# Shaping a nanobody against a Cytophagaceae DUF1214 protein

A tryptophan sits in a helical stretch of our target, flanked by glutamines, with an isoleucine about a turn away. Nearby strands and loops add a methionine, a proline and several lysines. The target is a DUF1214 domain-containing protein from Cytophagaceae, possibly just one domain of it, and the binder is a nanobody.

Target sequence: MKTNPKSTKIWAIGLFFLIGVLAYPQDDNTDNEAIETSSETDQVAQWRQILSGTRLNYFHTYRSSTGGFTRVQKLDLCPQGFYNFYGEASFDMSGPKTESGTWSLQARSGSVQLVLTAENGQPGYFQLGMDNKQNILLGNRSYIPAKTGKYGPVCN

Starting nanobody: QVQLQESGGGLVQSGGSLRLSCAASRNTSSIYIMGWYRQAPGNQRELVASILGKNLTSYVDSVKGRFTISRDIAENTVYLQMNSLNPEDTAVYYCKGNSSSTSLRASYWGKGTQVTVSS

Here is the predicted structure of the unmutated complex.
Amino acid sequence: MKTNPKSTKIWAIGLFFLIGVLAYPQDDNTDNEAIETSSETDQVAQWRQILSGTRLNYFHTYRSSTGGFTRVQKLDLCPQGFYNFYGEASFDMSGPKTESGTWSLQARSGSVQLVLTAENGQPGYFQLGMDNKQNILLGNRSYIPAKTGKYGPVCN
Amino acid sequence: QVQLQESGGGLVQSGGSLRLSCAASRNTSSIYIMGWYRQAPGNQRELVASILGKNLTSYVDSVKGRFTISRDIAENTVYLQMNSLNPEDTAVYYCKGNSSSTSLRASYWGKGTQVTVSS
């Protein structure tokens, strides 16, 4: 059975803008990397172990005396190789956004990128890292991983 | 509940070395990231080093090249090897772990161990 081109419509605009992530330009001057003994292959394997079967959770709440907003993102990275994204923001009148596709990892200049390939085949690239609160970074946005329970992924 | 206990602190002369250990009371496989923080008198607690999984590490710039974080998952222990110490490294050092298993923001802190670097 052939997929209809209409059923492969791009949701990528919402995902990429909601995550707000671009690969960070690496200054190749004298910046010292942390002392590491692992190869890029080992780093990819370690990230795969952490991310596979994991939901990355993002919650941001802004409050003021006159109002506020909430933004929620849930990214399920399933062991089968697919992902499901859900995003919503209280200020976004078009409602929640969803996107599905495949995920993979690739090495880039001593770091690892998460690659999300939407149903239309266009990839998104997100630098992986750790922030100063020990959360997982996708580019400049901080996510809290969960493997089980209320905040865990839904993977069949 | 995981309990974390630091050890290995003490008094050392400038240029010296110390190795801190952080032992966990139970298996830490559900703790996705562990690290070391420090707090000098009158200052905020600051991150020093983090380790994700087995060997994905990150350091604050002031300790790069001098400090090494490592983890022995089988022993439920995280280490901080501190070389070329200087008086500005004087602080209470705390171990922290973040869990991903049941609570979005579950973290565990040790009681701290004093490191004093004399000039």

Every structure here is modeled, and every binding outcome is a prediction drawn from those models rather than a measurement. Residues are numbered sequentially along each chain, not by an antibody scheme. Each round makes substitutions in the working design, the best nanobody so far. At the outset, the model cannot place it reliably on the target.

## Round 1: S58→E

The nanobody's S58, in its CDR2 loop, has no known partners yet. How does a glutamate here stack up against the working design?

Behind it, on predicted binding. The added negative charge brings no reliable pose, so contacts cannot explain the drop. S58 stays.

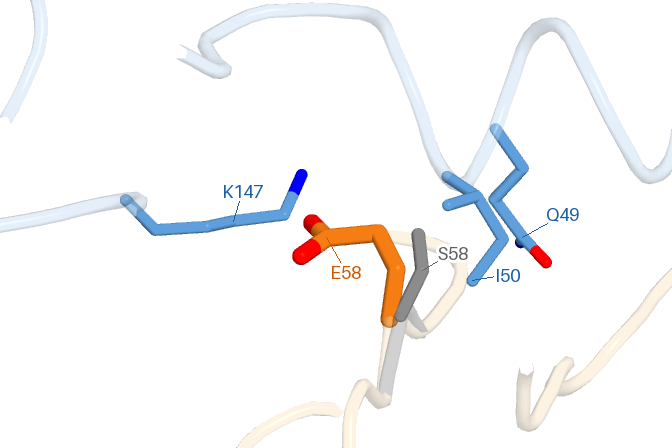
S58→E with the old binder laid onto the new pose, showing the old side chain in gray, the new in orange and target Q49, I50 and K147 in blue. These views use one predicted model apiece and draw its polar contacts as dashes; the text goes by what most predictions agree on, which may be fewer bonds.

## Round 2: I51→L and S101→G

This round moves a side-chain branch in CDR2 and removes a side chain in CDR3, both at positions without established contacts. Does the pair affect binding?

It seems to: predicted binding weakens. The placement remains uncertain, and neither substitution can be singled out. Both are dropped.

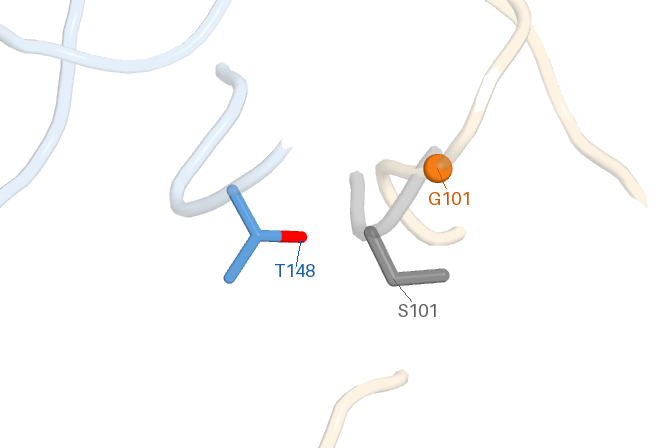
S101→G, shown with target T148.

## Round 3: Y32→Q

In CDR1, the nanobody's Y32, its partners still unknown, trades an aromatic ring for a flexible amide. Would that leave it binding any differently?

Yes, more weakly, the model predicts. Losing the ring may cost useful surface, but there is no dependable pose to check. The tyrosine stays.

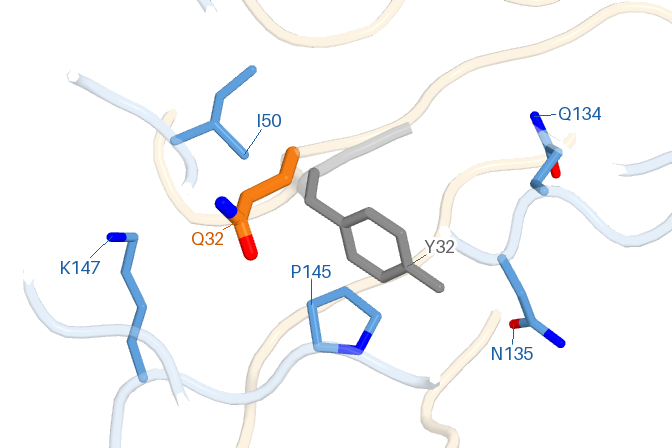
Y32→Q, shown with target I50, Q134, N135, P145 and K147.

## Round 4: G35→V and S50→G

The nanobody gains bulk at G35 in CDR1 and loses it at S50 in CDR2, neither yet placed against the target. Does this do anything to binding?

Yes, it weakens it in the prediction. The variant also lacks a settled pose, leaving the cause open, and the starting sequence carries on.

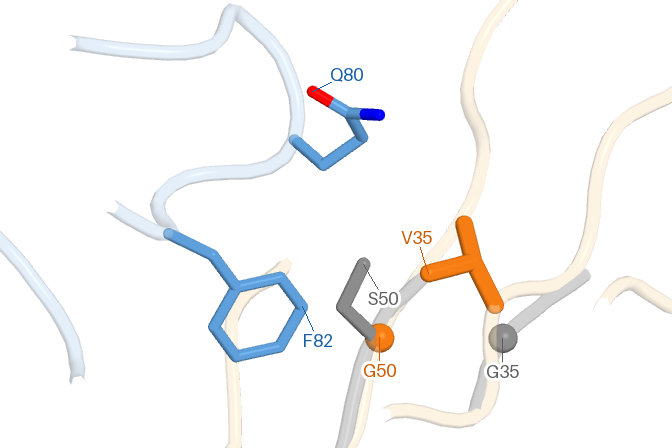
G35→V and S50→G, with the old binder laid onto the new pose and target Q80 and F82 drawn.

## Round 5: L56→I and S100→I

Isoleucine replaces both L56 in CDR2 and S100 in CDR3, neither of which has defined contacts. What does that do to binding?

It strengthens predicted binding, and a credible pose appears. The nanobody's I56 rests against Q46 and W47 on the target's helix, while its I100 lies along target P145, A146 and K147. Nonpolar contact on separate patches plausibly anchors the loops, though the credit cannot be divided. Both enter the working design.

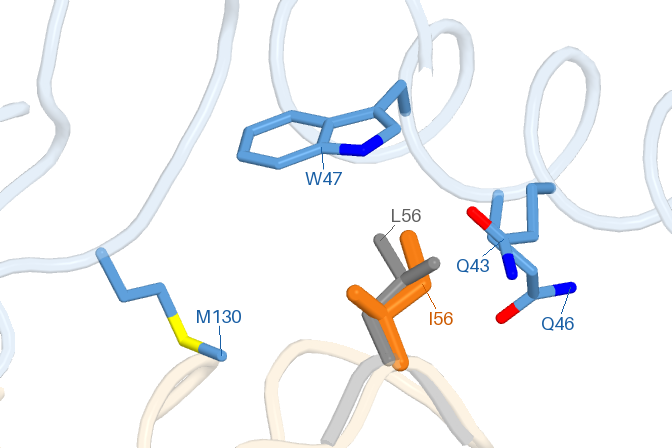
L56→I, shown with target Q43, Q46, W47 and M130.

## Round 6: G35→P and S50→T

The nanobody's G35 grazes target Q134, while its S50 leans on target M130 and hydrogen-bonds to Q134. Are proline and threonine here a help, a hindrance or neither?

A large predicted hindrance, and the pose is no longer reliable. Proline restricts the backbone and threonine adds a methyl group, so either might disturb the fit around target Q134. Neither is kept.

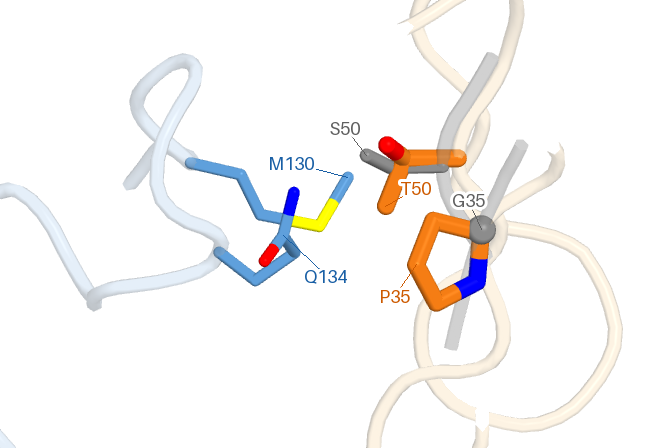
G35→P and S50→T, shown with target M130 and Q134.

## Round 7: G53→N

G53, in CDR2, only brushes the target's Q46 and I50. How does an asparagine variant compare with the working design?

It comes out ahead in the prediction. N53 hydrogen-bonds to target Q46 and Q49 and nestles against Q46 and I50. Elsewhere, the nanobody's R105 gains a hydrogen bond to target N135. An amide can both donate and accept hydrogen bonds, which probably suits this glutamine-rich helix. N53 is carried forward.

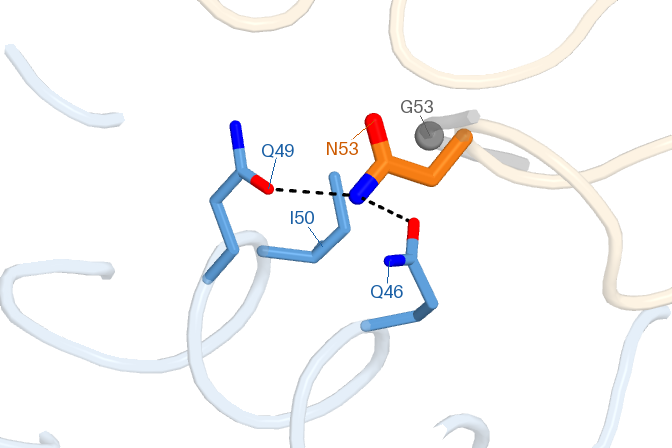
G53→N, shown with target Q46, Q49 and I50.

## Round 8: N55→Y

Further along CDR2, N55 hydrogen-bonds to target D42. Does a tyrosine here affect binding?

It seems to: predicted binding weakens sharply, and the model loses its sense of where the nanobody sits. The ring may be too large for this spot beside the helix. The substitution is discarded.

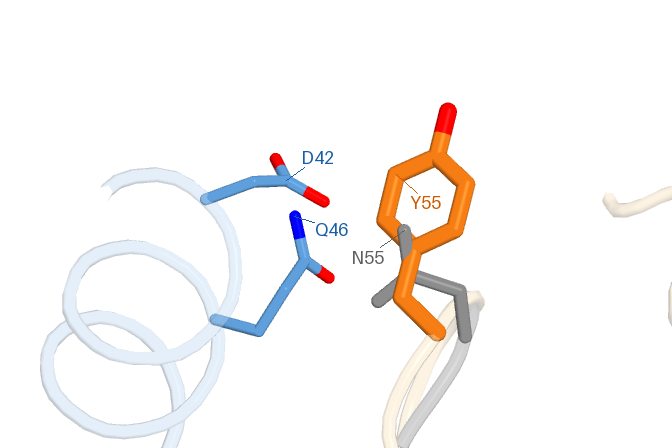
N55→Y, with the variant laid onto the earlier design's pose and target D42 and Q46 drawn.

## Round 9: N55→S

The same asparagine, with its bond to target D42, now becomes serine. Would the nanobody bind any differently?

Yes, more strongly, by the model's estimate. S55 hydrogen-bonds to target Q46 through both backbone and side chain, while the nanobody's N53 gives up its earlier bond to Q46. The D42 bond appears dispensable, and a small polar residue may let the loop sit closer to the helix. S55 joins the working design.

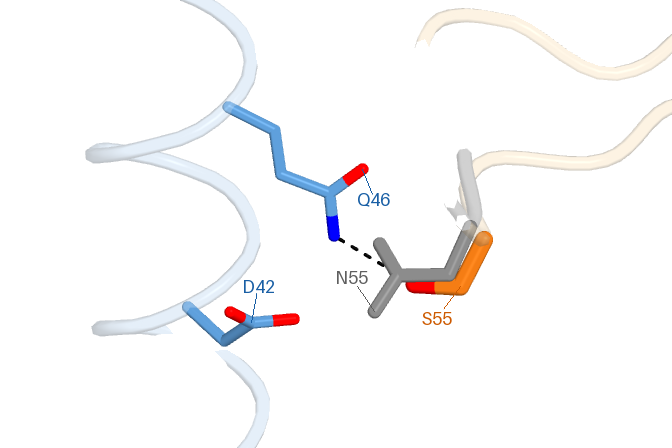
N55→S, shown with target D42 and Q46.

## Round 10: I100→L

In CDR3, I100 presses against the target's P145 and K147. Does switching to its isomer, leucine, do anything at all?

Yes, it strengthens predicted binding. L100 has the same partners, so the contacts alone do not explain the gain. Its branch lies farther from the backbone and may fit better against the proline ring and the lysine's hydrocarbon stem. Leucine is kept.

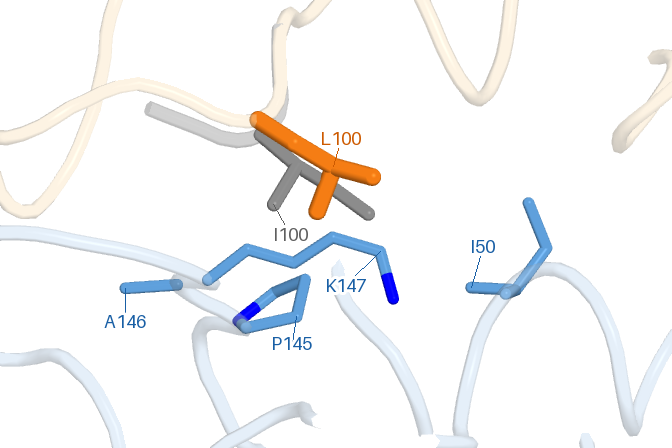
I100→L, shown with target I50, P145, A146 and K147.

## Round 11: L100→E and S101→G

The nanobody's L100 covers target P145 and K147, and its S101 skims A146, K147 and T148. What do glutamate and glycine here do to binding?

They weaken predicted binding greatly. E100 still meets target K147 but leaves P145, and G101 only grazes T148. The nanobody's Y32 loses its bond to the Q134 backbone and its contact with I136, and its T102 leaves target T148, although its S50 settles against M130.

A negative charge beside lysine looks attractive, yet this patch may prefer nonpolar cover. Glycine could also loosen the loop, so the blame is unresolved. Both are dropped.

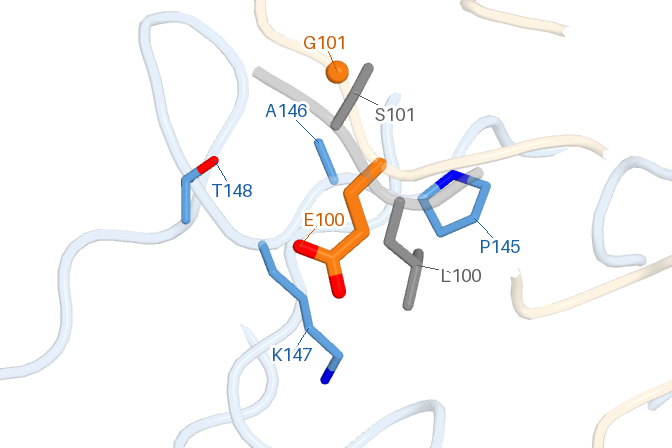
L100→E and S101→G, shown with target P145, A146, K147 and T148.

## Round 12: L52→V

L52, in CDR2, sits against the target's W47, I50 and M130. Is the smaller valine a help, a hindrance or neither?

A major hindrance in the prediction, with no trustworthy pose left. Valine is still hydrophobic, but it probably lacks the reach to span this nonpolar cluster. L52 stays.

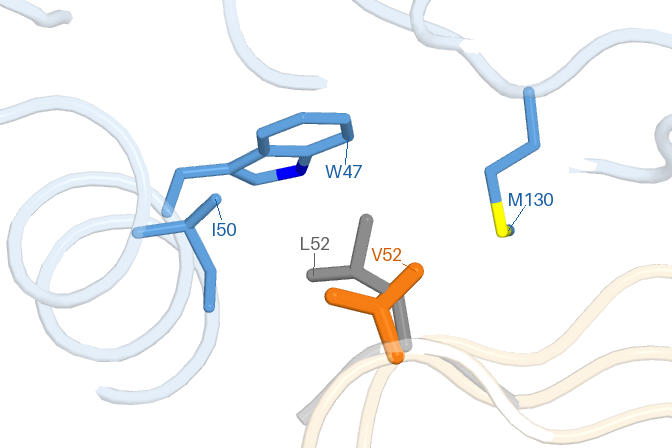
L52→V, with the variant laid onto the earlier design's pose and target W47, I50 and M130 drawn.

## Round 13: Y32→F

The nanobody's Y32 now contacts target I50, I136 and P145 and hydrogen-bonds to the Q134 backbone. How does phenylalanine, the same ring without its hydroxyl, stack up?

Far behind in predicted binding, and the placement becomes uncertain. The hydroxyl likely fixes the ring in position through that bond. With glutamine also faring worse earlier, ring and hydroxyl may both be needed. Y32 remains.

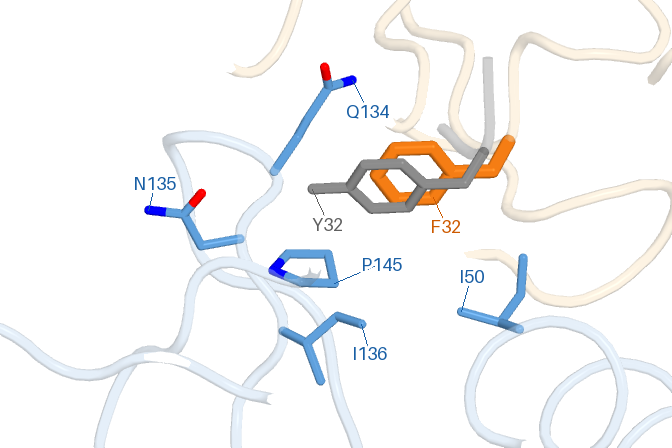
Y32→F, shown with target I50, Q134, N135, I136 and P145.

## Round 14: S50→D

The nanobody's S50 makes only light contact with target M130 and Q134 at this stage. Does aspartate here affect binding?

It seems to: predicted binding weakens greatly. D50 does hydrogen-bond to target Q134, and the nanobody's K96 gains contact and a backbone hydrogen bond there, while its Y37 loses contact with Q134. The new bonds may not repay the cost of partly burying a charge near a methionine. Serine stays.

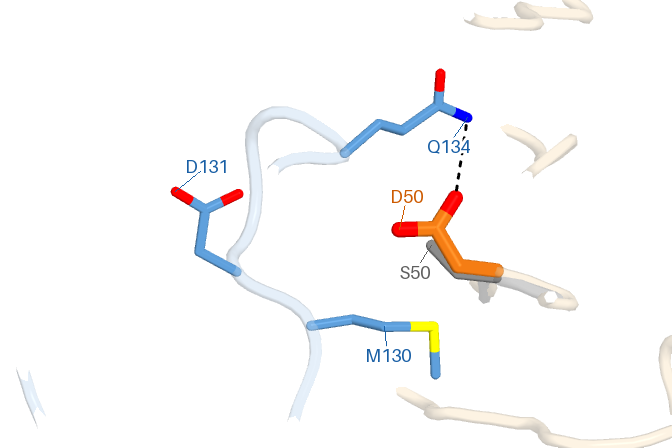
S50→D, shown with target M130, D131 and Q134.

## Round 15: N53→Y and T57→K

In CDR2, N53 lies against target Q46 and I50 and hydrogen-bonds to Q49 and the Q46 backbone, while T57 just reaches target M130. Would tyrosine and lysine change how the nanobody binds?

Yes, it is predicted to bind far more weakly, without a dependable pose. Losing the amide's bonds is a plausible cause, but so is a charge near target M130. Neither substitution is kept.

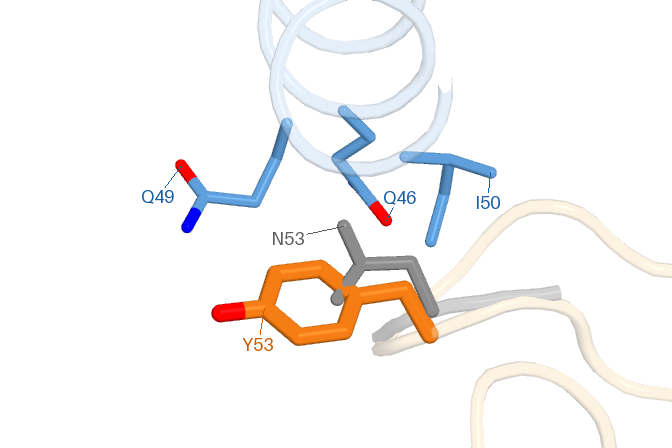
N53→Y, shown with target Q46, Q49 and I50.

## Round 16: L52→H and L104→F

L52 in CDR2 spans target W47, I50 and M130, and L104 in CDR3 tucks against target N57, F59, I144 and Y151. Does swapping these leucines for rings do anything to binding?

Yes, it weakens it severely in the model, and the pose becomes unreliable. Histidine is polar for its nonpolar surroundings, and phenylalanine may crowd its neighbors, but the effects cannot be separated. Both leucines stay.

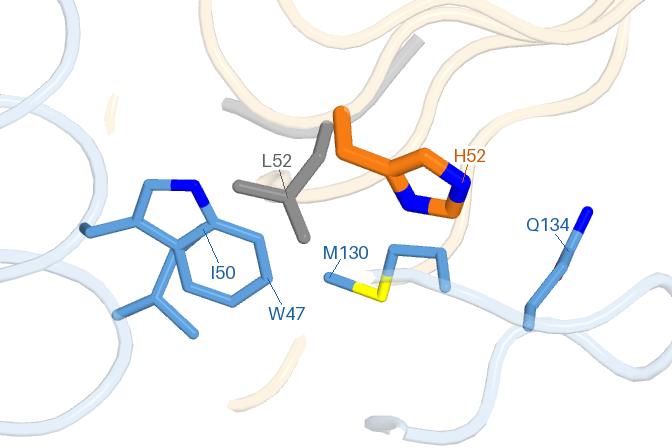
L52→H, shown with target W47, I50, M130 and Q134.

## Round 17: G35→N

G35, in CDR1, has only a glancing contact with target Q134. What does asparagine here do to binding?

It weakens predicted binding a great deal, leaving no convincing pose. There may simply be no room for a side chain, which would also fit the valine and proline results, although those involved other substitutions. Glycine stays.

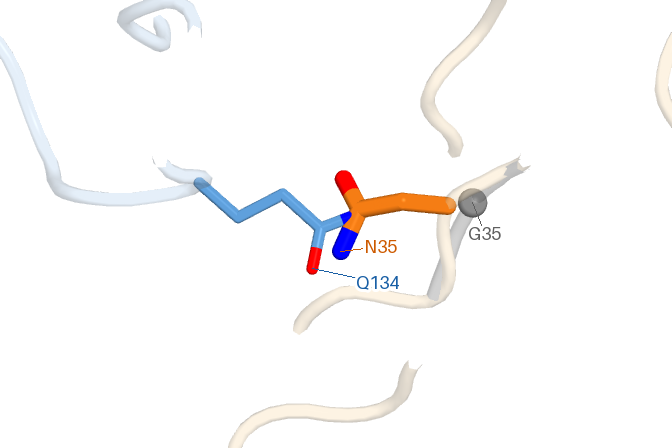
G35→N, with the variant laid onto the earlier design's pose and target Q134 drawn.

## What this target wants from a binder

The best design comes from round 10 and carries G53→N, N55→S, L56→I and S100→L. Its predicted binding is far better than the starting nanobody's, though its modeled interface is only moderately certain.

Final nanobody: QVQLQESGGGLVQSGGSLRLSCAASRNTSSIYIMGWYRQAPGNQRELVASILNKSITSYVDSVKGRFTISRDIAENTVYLQMNSLNPEDTAVYYCKGNSLSTSLRASYWGKGTQVTVSS

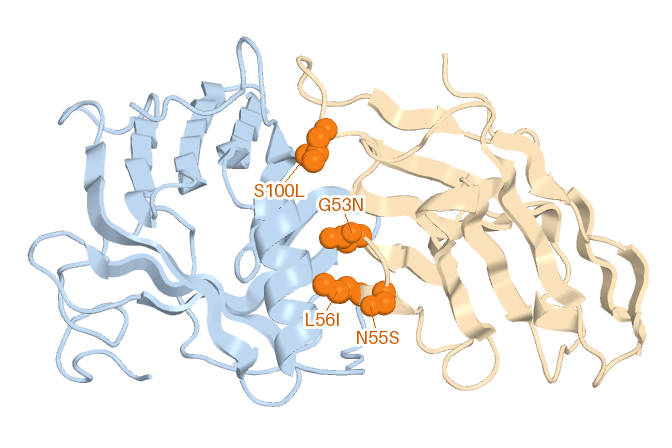
The whole final complex, with the target in pale blue, the binder in pale orange and the side chains that differ from the start as orange spheres.

Along the target's helix, the predictions favor a CDR2 that pairs nonpolar anchors with compact polar residues. The nanobody's L52 spans target W47, I50 and M130, and its I56 meets Q43, Q46 and W47. Between those anchors, N53, S55 and the K54 backbone hydrogen-bond to target Q46, with N53 also reaching Q49.

Around target N132 to Q134, the models favor hydrogen bonds to the backbone, supplied by the nanobody's Y32, Y37, K96 and N98. Of these, only Y32 is tested, and it appears to need both ring and hydroxyl. In CDR3, they favor leucine at 100 against target P145 and K147. The nanobody's T102 meets target T148 and G149, and its L104 fills the patch around F59, I144 and Y151, though neither is tested alone.

The predictions argue against shortening the nanobody's L52, putting a bulky ring at 55 or a negative charge at 50, and adding a side chain at G35. Glutamate at 100 and glycine at 101 also look unpromising, on evidence from paired substitutions only.